# Side-chain changes in a minibinder for a bacterial acyl carrier protein

The target was the acyl carrier protein of Thermoflexibacter ruber, and the binder was an 87-residue helical miniprotein.

Target sequence: MEQILKEFQKVLTQNFFVKPDAVGYTKSFYEDLKLSESEFVAMIAHTENAFHIQIADNEIPKIRRVRDIVKYINQSQMQ

Starting binder: MKRRTRSRKVRKILAPITKLAFKYPKGGELFSKAADIVLAAASGEASKYSLSEKKEVLKELQSFRDEHPGDSEMLSIIIDAVKEAIK

In silico complex, binder last:
């Protein structure tokens, strides 16, 4: 979990104007990180590329906070 | 969020847009508008942007690609997506 969070923080800081120390486990993408809809969709794509996973379209509405994407990554990699 | 705005096709277009906006902040307004045009087309709101607005963005993207040959592949993805939004 902690290693996945650190790698996800890199994805955000390398592709968005988001400070590394602002990307906390409980932060929401829209309300706290202030991502636009297009940035959120791009964030999903960057995550898929970085972790070599696919996030199903129907799972995306469930991803609101950093912890939600980290849990999804962890579950997908434990296959 | 509308289902088509989060589709895999749209994700593959928006990822290079944000990467280029990060790499070239001077182009950020252009890339932001390109992303909005693509998203509007995907959400069924293509009429939000006029044909002349879309063609202006396309022309600016093509000029940007000419000035940045090292990013031609990523810019071509975006250019093709804006062309599709015009059709």
């Amino acid at each position: 979990m902690e290693q996945i969070l650190k790698e996800f923080q890199k994805v955000l800081t390398q592709n968005f104007f988001v400070k590394p120390d602002a990307v906390g486990y409980t932060k929401s993408f829209y309300e706290d990180l202030k991502l636009s809809e297009s940035e959120f969709v791009a964030m999903i794509a960057h995550t898929e590329n970085a972790f070599h996973i696919q996030i199903a379209d129907n799972e995306i509405p469930k991803i609101r906070r950093v912890r939600d994407i980290v849990k999804y990554i962890n579950q997908s990699q434990m296959q | 969020m509308k289902r088509r705005t989060r589709s895999r096709k749209v994700r593959k277009i928006l990822a290079p847009i944000t990467k280029l906006a990060f790499k070239y902040p001077k182009g950020g307004e252009l890339f932001s508008k390109a992303a909005d045009i693509v998203l509007a087309a995907a959400s069924g709101e293509a009429s939000k942007y006029s044909l002349s607005e879309k063609k202006e963005v396309l022309k600016e993207l093509q000029s940007f690609r000419d000035e940045h040959p090292g990013d031609s592949e990523m810019l071509s993805i975006i250019i093709d997506a804006v062309k599709e939004a015009i059709k």

The site on the target covered a helical stretch from E37 to E48, flanked by Q14 to F17 on one side and Q54 to P61 on the other. All structures, and all verdicts on whether binding rose, fell or held steady, came from computation rather than measurement.

## Step 1: G28K and L39N

In the binder's second helix, G28 had no steady target contact and L39 rested against target E37 and S38. The pair came out behind the starting design in the prediction, with no reliable pose. Losing leucine's nonpolar surface may have contributed, but the substitutions could not be separated.

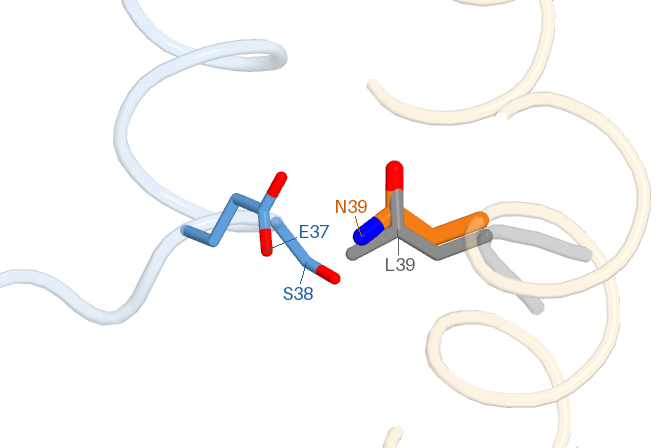
L39N beside target E37 and S38, with the old side chain gray, the new one orange and target residues blue. Throughout, dashed lines are the polar contacts of just the one model drawn; the text goes by what most predictions agree on, which may be fewer bonds.

## Step 2: A15S and A21D

Both positions lay in the binder's first helix: the A15 backbone hydrogen-bonded to target H46, and A21 grazed target F17. The predicted loss was large, and the variant could not be placed reliably. Polar groups may have been costly to bury here, particularly a charge beside a phenyl ring.

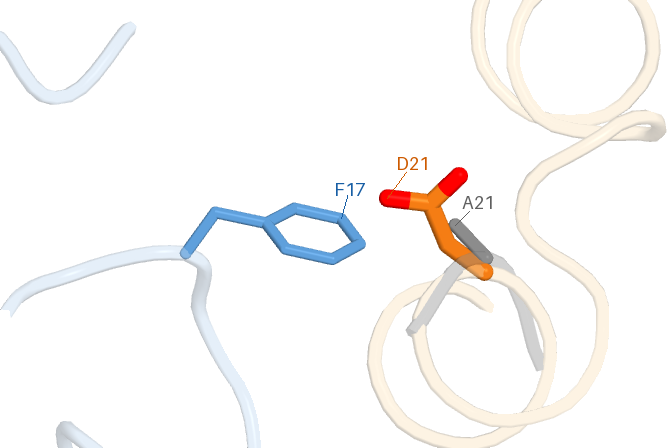
A21D near target F17, overlaid on the earlier pose.

## Step 3: R8Q and L14E

Binder R8, in the first helix, formed a salt bridge with target E48, lay against Q54 and hydrogen-bonded to the I55 backbone. Binder L14 sat on target S38, V41 and A42. This variant fell far behind in the prediction and had no dependable pose. Either removing the positive charge or putting a carboxylate on a largely nonpolar patch could have been responsible.

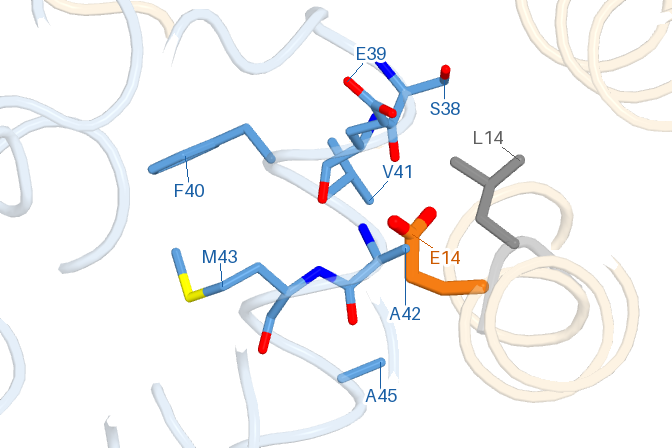
L14E near target S38, V41 and A42, overlaid on the earlier pose.

## Step 4: R6Y, F22V and L39N

Binder loop residue R6 hydrogen-bonded to the target's D57 backbone and touched I60 and P61. Binder F22 covered target Q14 through F17, and L39 met E37 and S38. Predicted binding was about unchanged, so the starting design stayed the running best.

Y6 lost the hydrogen bond but added target V41, V22 kept N15 through F17, and N39 only skimmed its partners. Binder T5 lost a hydrogen bond to target E37. Gains and losses may have cancelled.

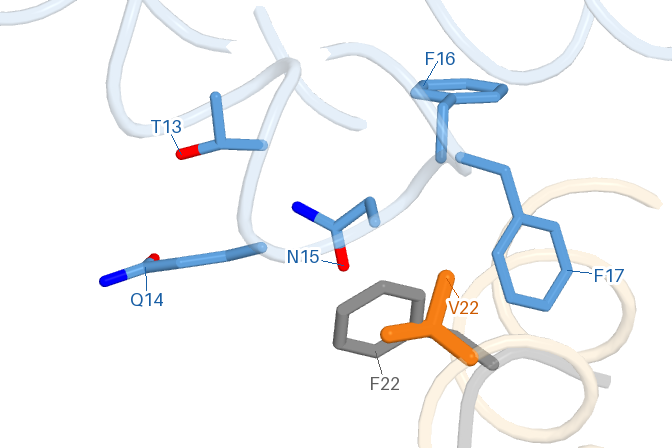
F22V beside target T13 through F17.

## Step 5: M1E, R6Y and S7N

In the binder's opening loop, M1 brushed target Y30, S7 brushed D57, and R6 met D57, I60 and P61. The prediction was essentially level, and nothing was kept.

E1 had no steady contact, N7 remained marginal, and Y6 lay on target V41, I60 and P61. Binder D36 gained a hydrogen bond to target S38 while T5 lost its bond to E37, possibly an even trade.

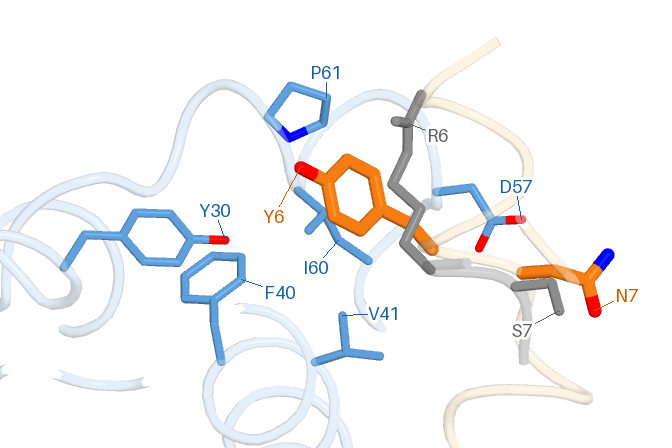
R6Y and S7N near target V41, D57, I60 and P61.

## Step 6: R11M and K19E

Binder R11, in the first helix, lay along target V41, I44, A45 and E48, formed salt bridges with E48 and D57, and hydrogen-bonded to the I55 backbone. Binder K19 lightly touched target N15 and H46. A predicted loss followed, with the pose uncertain. Methionine could not reproduce arginine's polar bonds, a plausible cause, though K19E also made the binder more negative.

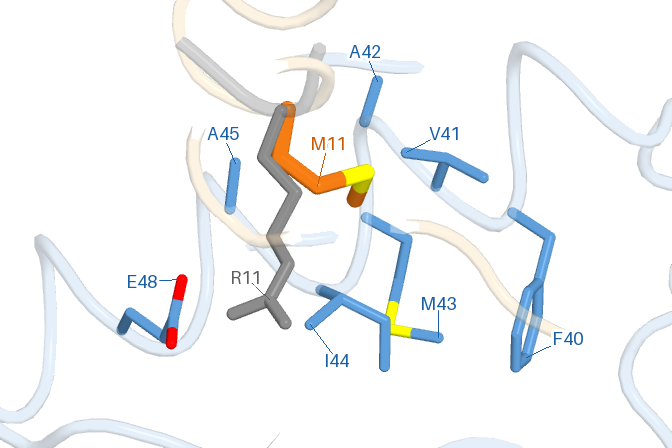
R11M near target V41, I44, A45 and E48, overlaid on the earlier pose.

## Step 7: A35M and L39F

On the binder's second helix, A35 just reached target S38, and L39 contacted E37 and S38. The pair came out ahead in the prediction and became the running best.

M35 now packed against S38 and F39 kept both partners, although binder T5 lost its bond to target E37. The larger nonpolar side chains probably covered this edge more fully, but neither could be credited alone.

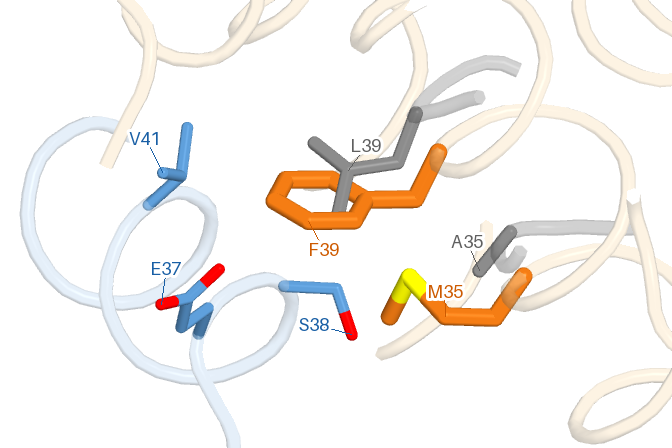
A35M and L39F beside target E37, S38 and V41.

## Step 8: R8E and R11T

Both binder arginines bonded to target E48 and the I55 backbone, and R11 also paired with D57. The variant showed a large predicted loss and no trustworthy pose. Glutamate would be expected to repel E48, while threonine was short and uncharged.

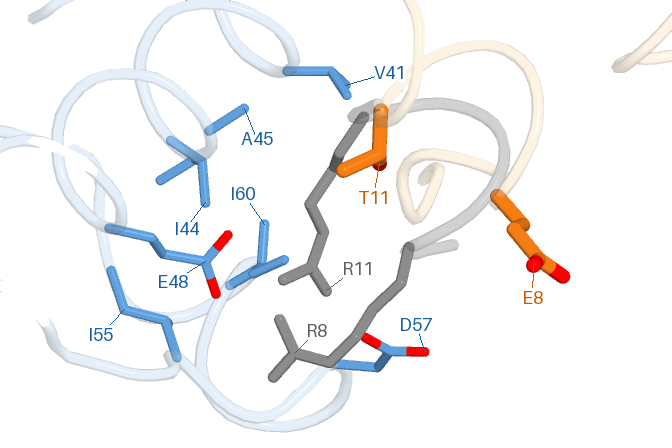
R8E and R11T near target E48, I55 and D57, overlaid on the earlier pose.

## Step 9: F22V

Binder F22, at the end of the first helix, spread across target T13 through F17. The substitution brought a large predicted gain and was carried forward.

V22 retained Q14 through F17, giving up only T13. A compact nonpolar group may have fitted beside the target's phenylalanines better than another ring. In step 4, the accompanying substitutions or the different background could have masked this benefit.

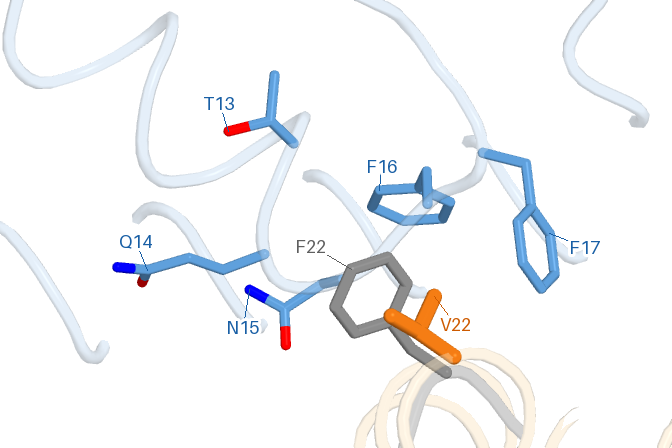
F22V against target T13 through F17.

## Step 10: R8L

Binder R8 still engaged target E48, Q54 and the I55 backbone. Leucine put the design far behind in the prediction, without a credible pose. This substitution was made alone, and it suggested that nonpolar bulk could not replace arginine's charge and hydrogen bonding.

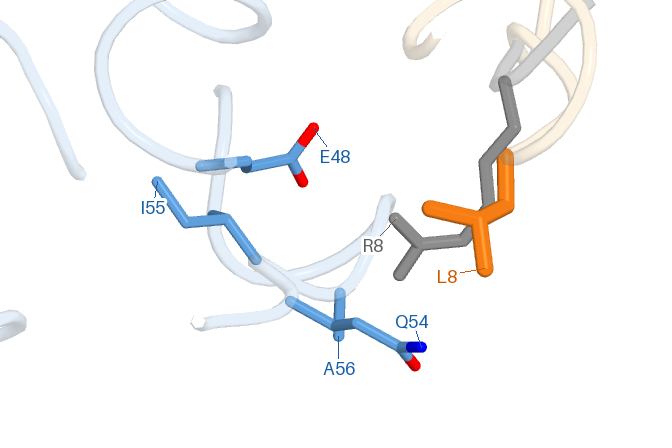
R8L near target E48, Q54 and I55.

## Step 11: F39N

Binder F39 lay against target E37 and S38. The predicted loss was large, and no pose was well supported. A small amide probably covered too little of this surface. Asparagine had also appeared here in the loss of step 1, and in step 4, where F22V may have compensated.

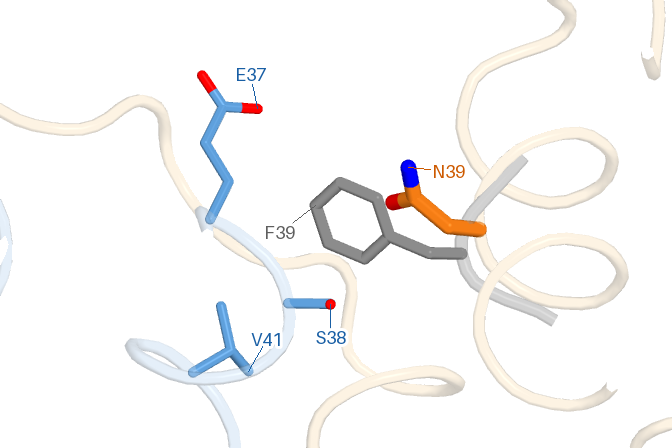
F39N near target E37, S38 and V41, overlaid on the earlier pose.

## Step 12: R6Y and E53F

Binder R6 met target D57, I60 and P61, while E53, in the third helix, had no steady target contact. Together the substitutions gave a predicted gain and formed the new running best.

Y6 packed against target V41, D57, I60 and P61, F53 stayed out of contact, and binder R11 lost touch with target I44. A ring plausibly suited this mostly nonpolar patch, but R6Y had also appeared in the level steps 4 and 5, so its share was uncertain.

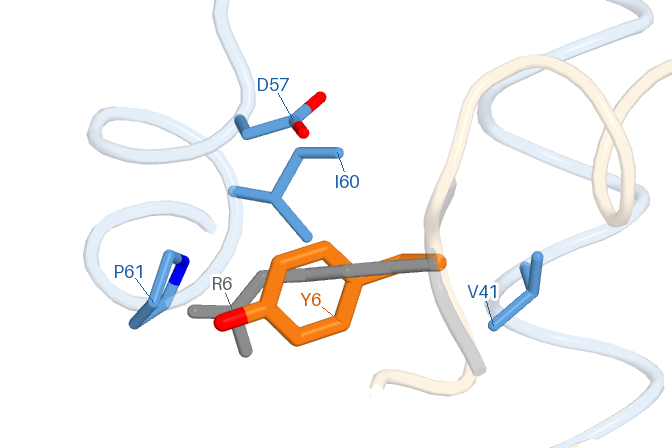
R6Y beside target V41, D57, I60 and P61.

## Step 13: R8K and G28K

Binder R8 held target E48, Q54 and I55, whereas G28 had no lasting partner. The variant came out far behind in the prediction.

K8 hydrogen-bonded to Q54 but lost the salt bridge and backbone bond, and K28 reached target F17. Elsewhere, binder R11 and M35 gained packing while Y6 and T18 lost some. Positive charge alone seemed insufficient at position 8, perhaps because lysine lacked arginine's reach and forked hydrogen-bonding group.

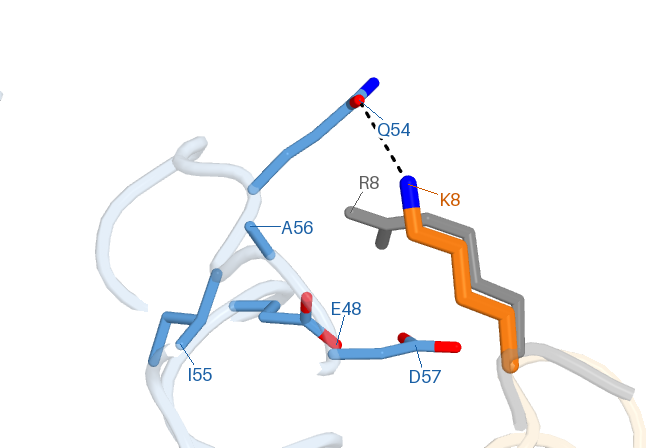
R8K near target E48, Q54, I55 and D57.

## Step 14: T5W

Binder T5, in the opening loop, made only glancing contact with target V41. Tryptophan produced a large predicted loss. W5 did pack on V41, and binder R11 regained target I44, so the contacts did not explain the result.

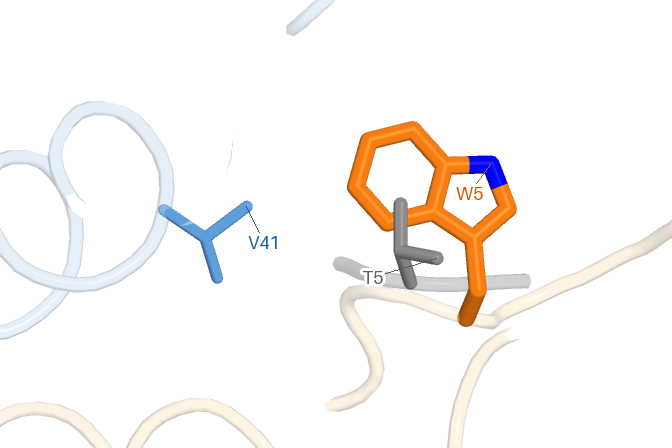
T5W beside target V41.

## Step 15: R11L, L14D and F39V

Binder R11 paired with target E48 and D57, L14 covered S38, V41 and A42, and F39 covered E37 and S38. The prediction placed this variant far behind and left its pose unresolved. Lost salt bridges, a charge on the nonpolar patch and a smaller side chain at 39 were all plausible causes.

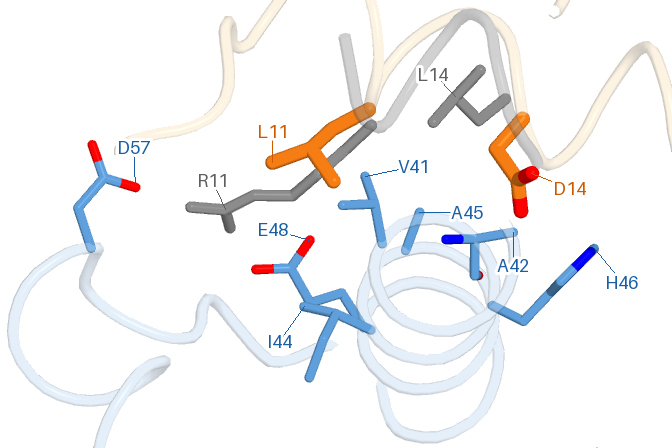
R11L and L14D near target V41, A42, E48 and D57.

## Step 16: K12N and Y24H

Neither binder K12, in the first helix, nor Y24, in the following loop, steadily touched the target. Predicted binding held about steady, and the running best stood.

N12 grazed target A45 and N49, and H24 remained out of contact. Binder R11 gained packing while Y6 and T18 lost some. Both substituted positions appeared peripheral.

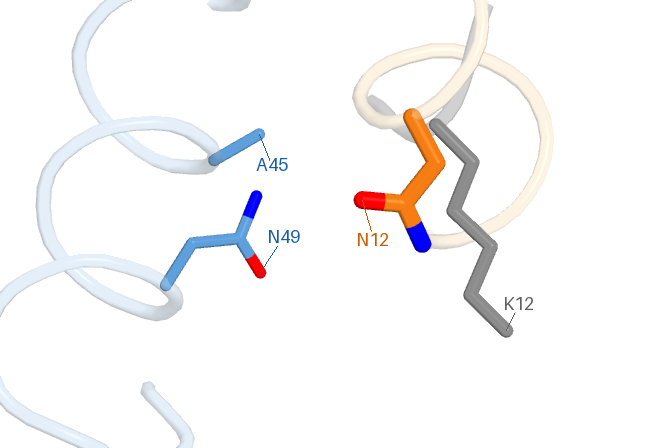
K12N near target A45 and N49.

## Step 17: S7T and R8Q

Binder S7 skimmed target D57, and R8 bonded to E48 and the I55 backbone. A large predicted loss resulted, with no convincing placement. Given step 10, the likelier cause was glutamine, which could donate hydrogen bonds but could not form a salt bridge.

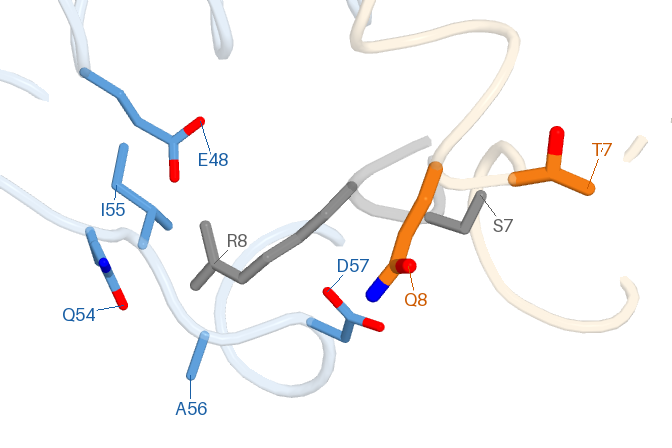
S7T and R8Q near target E48, Q54 and D57, overlaid on the earlier pose.

## Step 18: R8H

Binder R8 again started from its contacts with target E48, Q54 and I55. Histidine left the design far behind in the prediction.

H8 made no steady contact. Binder R11 picked up target I44 and I60, while Y6 lost D57. Shorter and mostly neutral, histidine probably could not span arginine's partners.

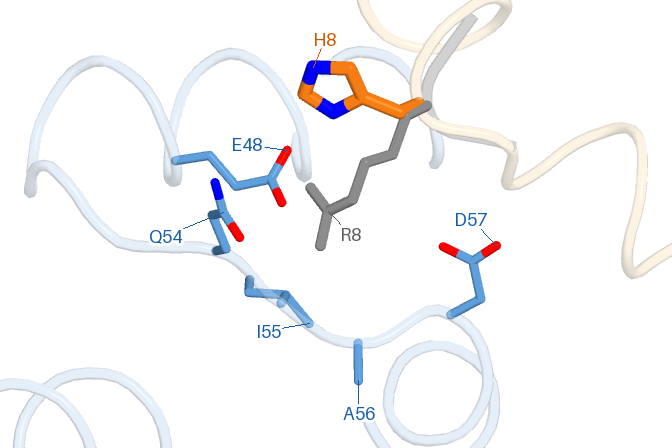
R8H near target E48, Q54, I55 and D57.

## Step 19: G28K, A41G and R65L

Binder G28 and A41, in the second helix, and R65, in the third, all lacked steady target contacts. This combination came out ahead in the prediction and was kept.

K28 lay against target F17, presumably through its hydrocarbon stem, and binder M35 added target E39. G41 and L65 made no steady contact. The extra packing may have helped, but G28K was never tested alone, and it had also appeared in the losses of steps 1 and 13, alongside substitutions at contacting positions.

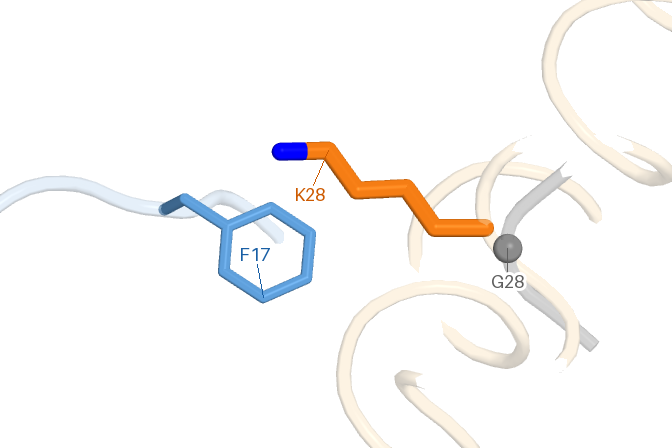
G28K beside target F17.

## The final design

Step 19 gave the overall best, far ahead of the start in the prediction and with a confidently modelled interface. It carried R6Y, F22V, G28K, A35M, L39F, A41G, E53F and R65L.

Final binder: MKRRTYSRKVRKILAPITKLAVKYPKGKELFSKAMDIVFAGASGEASKYSLSFKKEVLKELQSFLDEHPGDSEMLSIIIDAVKEAIK

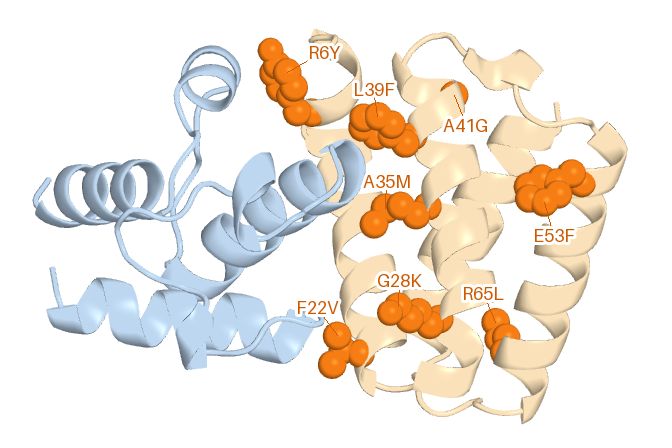
The final complex, with the target pale blue, the binder pale orange and side chains that differ from the start as orange spheres.

## What the target wanted

The predictions favored arginine at binder positions 8 and 11, facing target E48 and the I55 backbone, with R11 also reaching D57. Every variant that replaced either fell behind, although only position 8 was tested alone. In the middle of the modelled interface, binder L14 covered target V41 and A42, while A15 and T18 hydrogen-bonded to H46.

Around these, the predictions favored compact valine at binder position 22, against target F16 and F17, and phenylalanine at 39, against E37 and S38. Y6, K28 and M35 added packing, but their support came only from combined substitutions.

The predictions argued against asparagine at 39 and tryptophan at 5 and, less directly, against acidic residues at 14 or 21. They also showed that extra contact did not guarantee a gain: the clearest single improvement came from a smaller side chain.